Client: The target is Flowering-promoting factor 1-like protein 3: MSGVWVFKDGIVRRVEKDNPGGSSSNSGSMGRPKVLVHVPSGEVVLSYDILERRLQELGWERYLNDPCLLQFHQRSTVHLISVPRDFSRFKLVHMYDIVVKTRNVFEVRDA

The starting minibinder is: GIEFLVQPDLKGNYSALVEIDDDVVAYVEFRRKGPGEPLYIAEYELFREVDSLEEILRRTQQILDRLNQ

Predicted structure:
Amino acid sequence: MSGVWVFKDGIVRRVEKDNPGGSSSNSGSMGRPKVLVHVPSGEVVLSYDILERRLQELGWERYLNDPCLLQFHQRSTVHLISVPRDFSRFKLVHMYDIVVKTRNVFEVRDA
Amino acid sequence: GIEFLVQPDLKGNYSALVEIDDDVVAYVEFRRKGPGEPLYIAEYELFREVDSLEEILRRTQQILDRLNQ
């Protein structure tokens, strides 16, 4: 089973290309937007081009498995980083996933 | 509400992020000790204190049980 699942209200649902899980709950918190920052450079991740470049520097490479996702893997770990293809759906949950899997090379900051 | 975003890895293990309302509070890894073995909770990181830790742990166990079915 590949992809990303959301467990909500006792229902397991695979995240789809156009509607990643949790999008409606994130839109309700307009007062405190978050950004992902590449700590060594101070660069704010404003696009997937930036994210991909910084992940590649860390040895992450594109993983071509699910056309609805942008995915990366790294030989030194079994982890996958999976984010929605549409950057407008890049949410706090995806940011923290990257923080943990890169061992704090990125961090979440207030925008 | 409490929501889990669960992802598989390349070896049939899983990770999950725990979201409460608009905040991500925890990260969980579900790993097997070997082929054919059931998944277990191998790592559990809280990013901050939560009032609902018992509920989160209970739901984490429910997810583990479903992944092992």

Consultant: All structures and binding effects discussed here are computed predictions, not measurements.

Client: What happens with isoleucine in place of Leu5 and phenylalanine in place of both Arg31 and Tyr44 in the binder?

Consultant: Predicted affinity rises, and this mutant becomes the reference. Ile5, on the first strand, rests on target Val93 as leucine does. Phe31 brushes target Val78, while position 44 still has no steady partner. Elsewhere, binder Tyr14 gains a hydrogen bond to the target's Met1 backbone, and binder Gln7 loses one to target Ser82. No single mutation can take the credit.

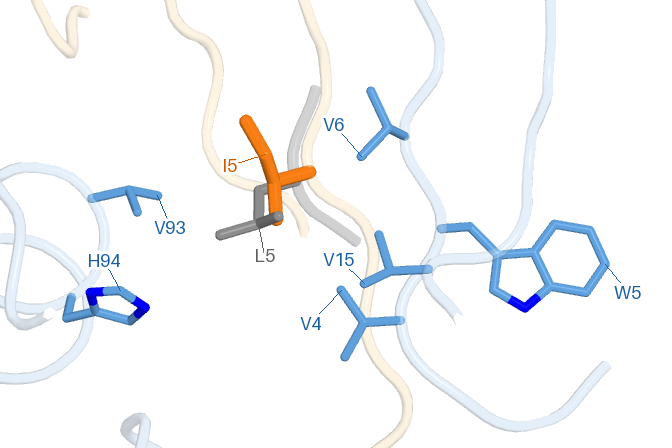
Isoleucine in place of Leu5 near target Val4 and Val93, with the old side chain gray, the new one orange and target residues blue. Dashes in these pictures mark polar contacts in a single prediction; the text follows the consensus of the predictions, so the two can differ.

Client: What about serine in place of Leu10, proline in place of Lys11 and arginine in place of Tyr27?

Consultant: This mutant is predicted to bind far more weakly. In the reference, Leu10 nestles against target Tyr63, His73 and Leu80, Lys11 against target Val78, and Tyr27 against target Val100. The mutant cannot be placed reliably, but small, polar serine probably fills leucine's space poorly.

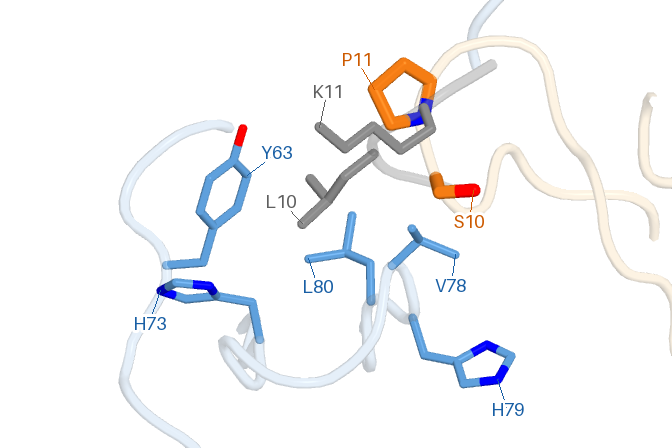
Serine in place of Leu10 and proline in place of Lys11, overlaid on the reference pose near target Tyr63, Val78 and Leu80.

Client: And aspartate in place of Phe4, with phenylalanine in place of both Leu10 and Tyr27?

Consultant: Predicted affinity falls sharply, and the binding mode is uncertain. Phe4 normally pairs backbones with target Phe7 and leans on it, an unlikely setting for a charge. A ring may also fit Leu10's niche badly.

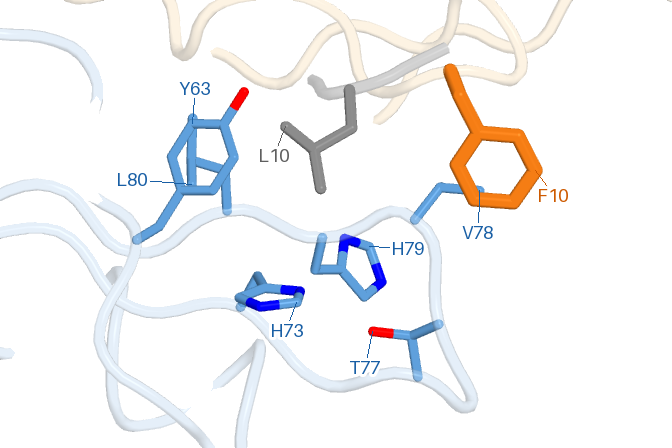
Phenylalanine in place of Leu10, overlaid on the reference pose near target Tyr63, His73 and Leu80.

Client: How about arginine in place of Lys11, tryptophan in place of Tyr27 and tyrosine in place of Phe47?

Consultant: It is expected to be a much weaker binder. The reference's Tyr27 and Phe47 both cover target Val100, so larger rings might crowd that spot, though there is no dependable structure to confirm it.

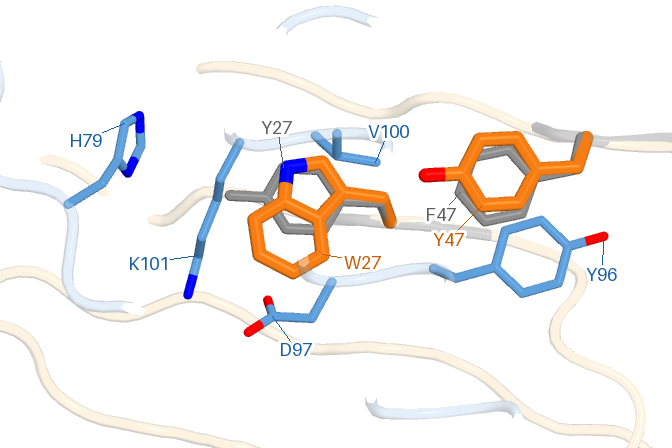
Tryptophan in place of Tyr27 and tyrosine in place of Phe47, overlaid on the reference pose near target Tyr96 and Val100.

Client: Serine in place of Asp22, arginine in place of Ile63 and valine in place of Leu67?

Consultant: Predicted affinity falls steeply, with no clear placement. From the binder's helix, Ile63 and Leu67 ordinarily reach target Phe7 and Met1. Adding charge to one and shortening the other plausibly spoils that nonpolar packing.

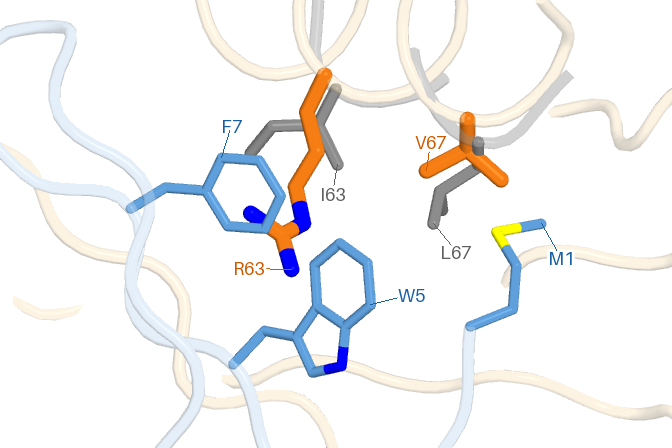
Arginine in place of Ile63 and valine in place of Leu67, overlaid on the reference pose near target Met1, Trp5 and Phe7.

Client: What of glycine in place of Asp22 and glutamate in place of Gln62?

Consultant: The pair is predicted to bind far more weakly, and its position is unresolved. Asp22 only grazes target Leu92 and Gln62 has no steady partner, so contacts don't explain this.

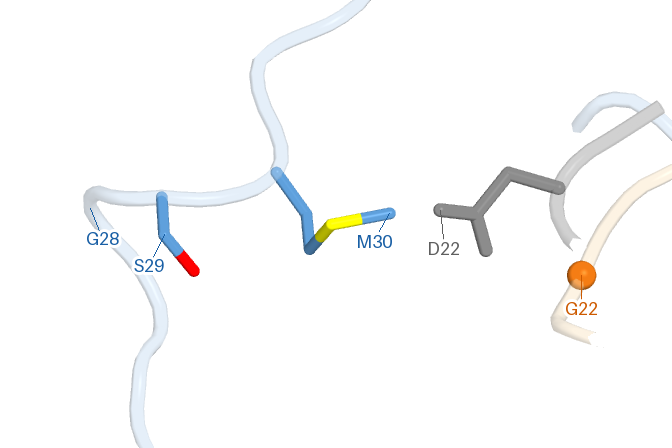
Glycine in place of Asp22, with target Gly28, Ser29 and Met30.

Client: And glycine in place of Asp22 with serine in place of Glu37?

Consultant: Predicted affinity falls, again without a trustworthy pose. Glu37 makes no lasting target contact. Suspicion rests on the shared glycine, which may loosen the binder's loop.

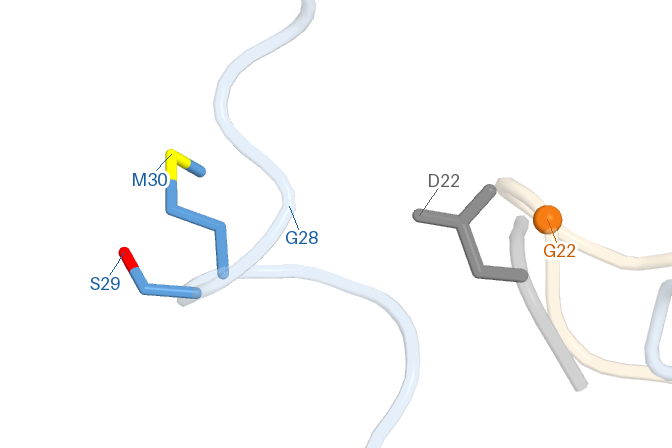
Glycine in place of Asp22, near target Gly28 through Met30.

Client: Isoleucine in place of Gln7 and leucine in place of Lys11?

Consultant: A much weaker binder is expected. Gln7 lightly touches target Ser82, Asp97 and Lys101, polar company that may not suit isoleucine, while Lys11 lies against target Val78. Where the replacements settle is unclear.

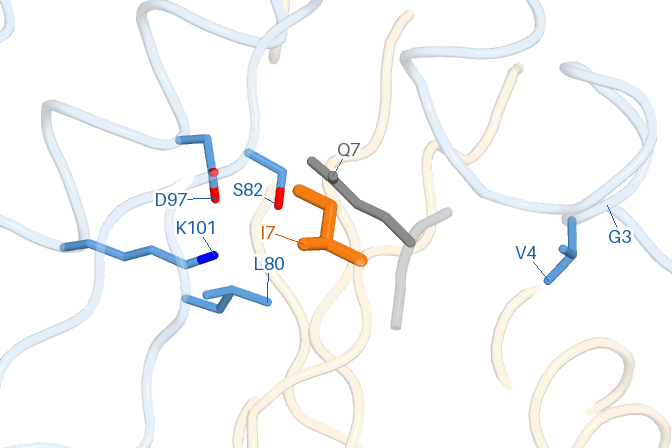
Isoleucine in place of Gln7, near target Ser82, Asp97 and Lys101.

Client: What about methionine in place of Ser15 and arginine in place of Glu29?

Consultant: Predicted affinity falls a long way. These strand residues skim target Lys101 and His79, respectively. Extra bulk and positive charge near that lysine could be unwelcome, but the mutant's geometry is uncertain.

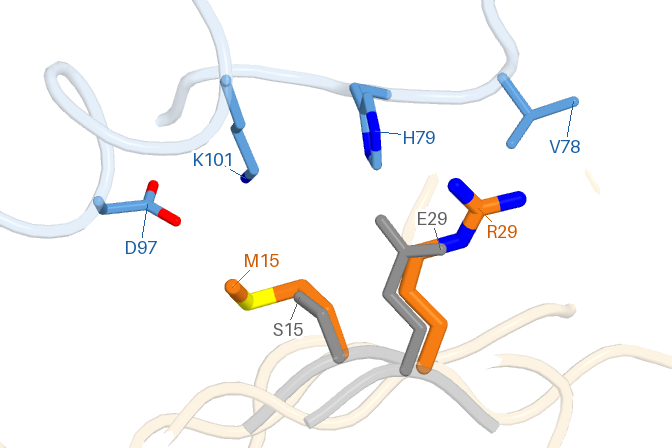
Methionine in place of Ser15 and arginine in place of Glu29, near target His79 and Lys101.

Client: Alanine in place of Leu10, methionine in place of Phe31 and lysine in place of Ile63?

Consultant: This one is predicted to bind much more weakly, with no settled arrangement. Alanine presumably gives up most of Leu10's packing, and lysine brings charge to the helix position facing target Phe7.

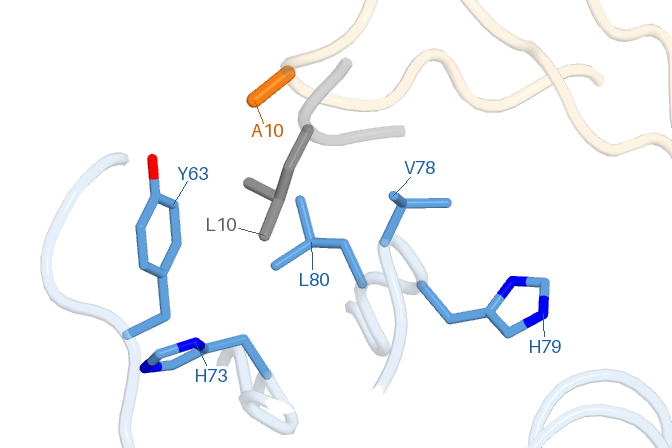
Alanine in place of Leu10, overlaid on the reference pose near target Tyr63, His73 and Leu80.

Client: Methionine in place of Ile2, asparagine in place of Asp23 and lysine in place of Phe31?

Consultant: It is expected to be a far weaker binder. The original residues meet the target only glancingly and the mutant has no reliable pose, leaving the loss unexplained.

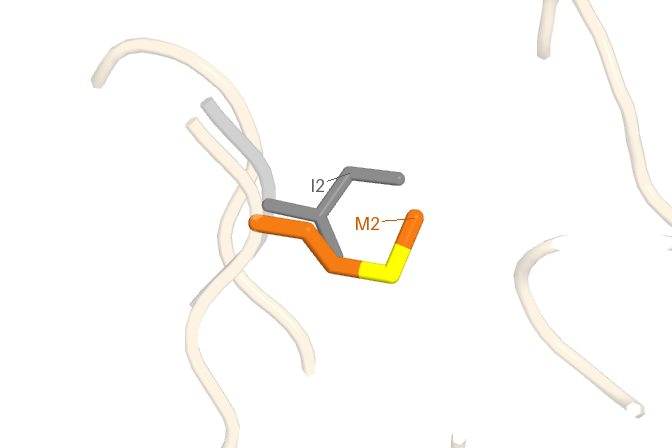
Methionine in place of Ile2, with no target residue close enough to draw.

Client: How about histidine in place of Glu3, arginine in place of Gln7 and leucine in place of Arg66?

Consultant: Predicted affinity falls heavily. In the reference, Glu3 lies against target Val6 and Lys8, and Arg66 against target Val12. The new contacts are unknown, but removing an acid beside target Lys8 or adding a base near target Lys101 could hurt.

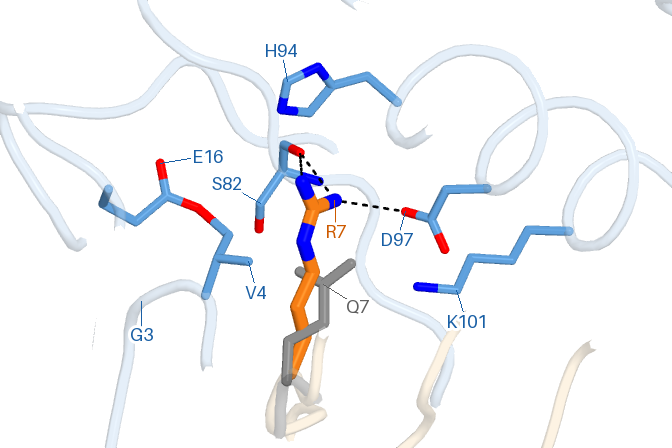
Arginine in place of Gln7, near target Ser82, Asp97 and Lys101.

Client: And aspartate in place of Gly12 with serine in place of Glu37?

Consultant: This mutant is predicted to bind far more tightly and becomes the reference. Both are loop positions without steady contacts beforehand; Asp12 now grazes target Met1, while Ser37 stays unengaged. Binder Asp9 moves from target Val78 to His79 and hydrogen-bonds to the target's Leu80 backbone, and binder Val6 gains packing against target Trp5, although binder Tyr14 loses its hydrogen bond. Replacing flexible glycine may organize the loop, but neither mutation is tested alone.

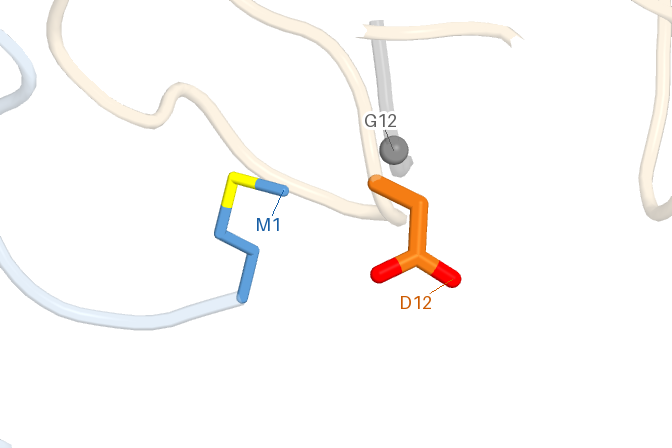
Aspartate in place of Gly12, beside target Met1.

Client: Tyrosine in place of Glu3 and phenylalanine in place of Tyr14?

Consultant: Predicted affinity falls sharply. Position 3 lets go of target Val6 and Lys8, position 14 leaves target Met1, and binder Phe4 stops leaning on target Phe7. Neither new ring finds a lasting partner.

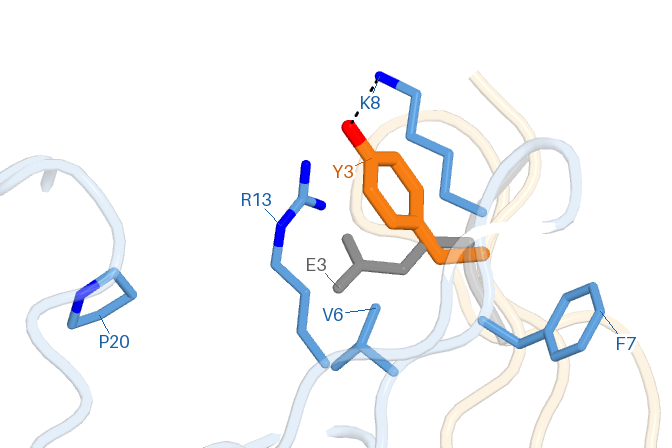
Tyrosine in place of Glu3, near target Val6, Phe7 and Lys8.

Client: What about arginine in place of Phe31 and glutamate in place of Gln62?

Consultant: Predicted affinity is about unchanged, so the reference stays. Phe31 now rests on target Val78 and His79; arginine keeps the valine contact, perhaps through its hydrocarbon stem. Position 62 loses only a faint touch on target Phe7.

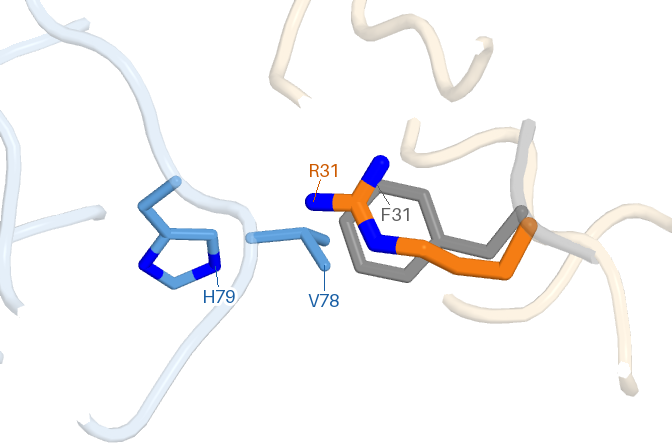
Arginine in place of Phe31 near target Val78 and His79, with the reference overlaid on the mutant's pose.

Client: Phenylalanine in place of both Ile5 and Leu17, plus glycine in place of Asp22?

Consultant: A far weaker binder is expected. Position 5 switches from target Val4 to Val6, and Phe17 keeps target Tyr96 and Asp97 while adding Val93, but binder Tyr27 loses target Lys101. The rings may distort the fit, or Gly22, still brushing target Leu92, may be responsible.

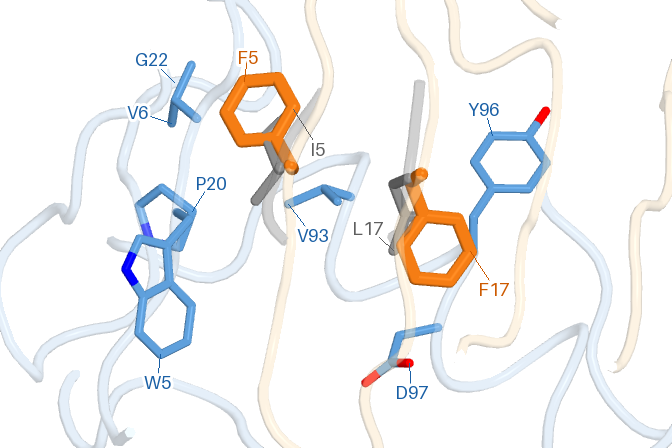
Phenylalanine in place of Ile5 and Leu17, near target Val6, Val93, Tyr96 and Asp97.

Client: Arginine in place of Gln7 and lysine in place of Pro8?

Consultant: The mutant is predicted to bind more weakly. Its pose shifts, and Gln7's hydrogen bond to target Asp97 gives way to one from arginine to the target's Ser82 backbone. Lys8 keeps only proline's light touch on target Leu80. Losing proline's rigidity may contribute.

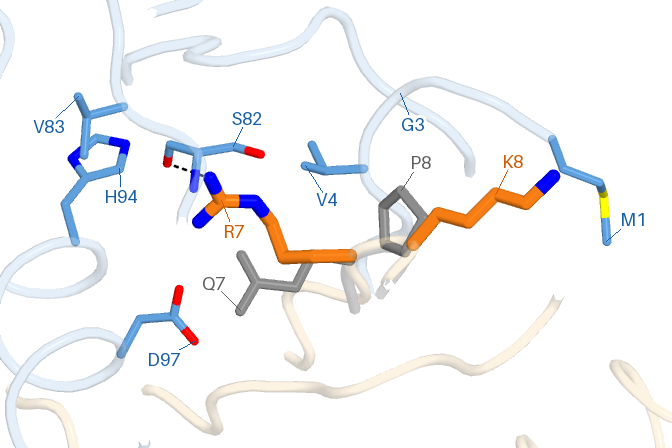
Arginine in place of Gln7 and lysine in place of Pro8, near target Met1, Ser82 and Asp97.

Client: Methionine in place of Asp9 and glutamine in place of Phe31?

Consultant: It is predicted to bind about as tightly, and the reference stands. Met9 lies against target Val78 and His79 but lacks aspartate's hydrogen bond to target Leu80 and salt bridge to target Lys101. Gln31 disengages, and binder Gln7 loses its hydrogen bond. Methionine's packing and a new salt bridge from binder Glu43 to target Arg103 may compensate.

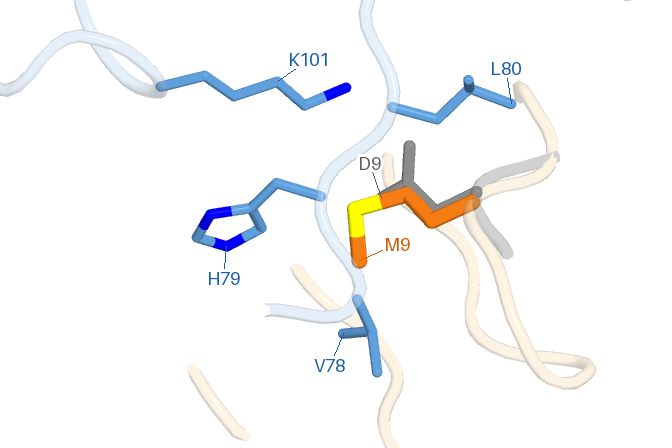
Methionine in place of Asp9, near target Val78, His79, Leu80 and Lys101.

Client: And leucine in place of Glu3, alanine in place of Tyr27 and valine in place of Arg59?

Consultant: Predicted affinity falls greatly. Leu3 loses target Val6 and Lys8, Ala27 loses target Lys101 and scarcely reaches Val100, and position 59 moves from target Phe7 to Trp5. The binder shifts and its backbone hydrogen bonds to target Trp5 and Phe7 break, probably a major cost.

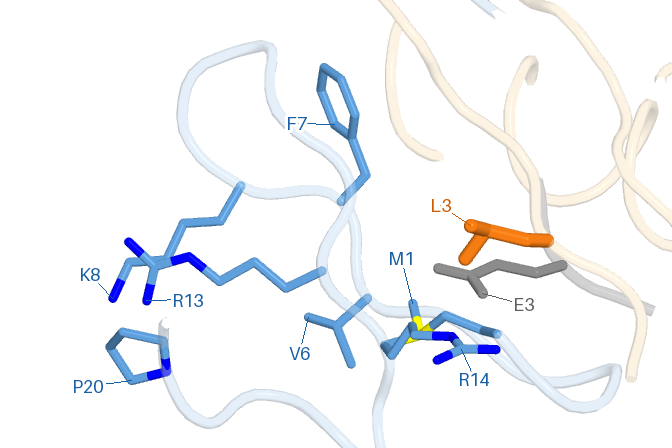
Leucine in place of Glu3, near target Val6, Phe7 and Lys8.

Client: Which design comes out best?

Consultant: The one carrying Ile5, Asp12, Phe31, Ser37 and Phe44, predicted to bind far more tightly than the start: GIEFIVQPDLKDNYSALVEIDDDVVAYVEFFRKGPGSPLYIAEFELFREVDSLEEILRRTQQILDRLNQ

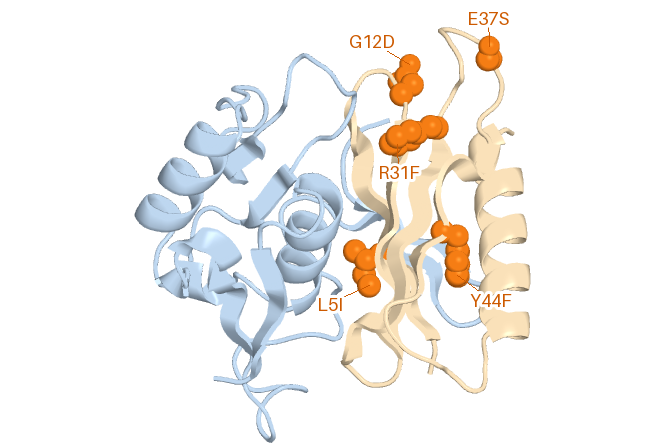
The final complex, target pale blue and binder pale orange, with side chains that differ from the start as orange spheres.

Client: So what does this target want from a binder?

Consultant: The predictions favor a strand whose Phe4 and Val6 pair backbones with target Phe7 and Trp5, backed by nonpolar Ile63 on the binder's helix. They favor leucine at position 10 against target Tyr63, His73 and Leu80, and hydrophobic or aromatic binder residues, Leu17, Val24, Tyr27 and Phe47, along the target's Leu92 to Val100 stretch. Around these, they favor binder Glu3 beside target Lys8 and a neutral hydrogen-bond donor, Gln7, facing target Asp97. Binder Asp12 and Ser37 are best kept together, while positions 9 and 31 allow some variety.

They disfavor resizing binder residues 10 or 27, charge at 4 or 63, arginine at 7 and glycine at 22, though each warning is inferred from mutants carrying several changes.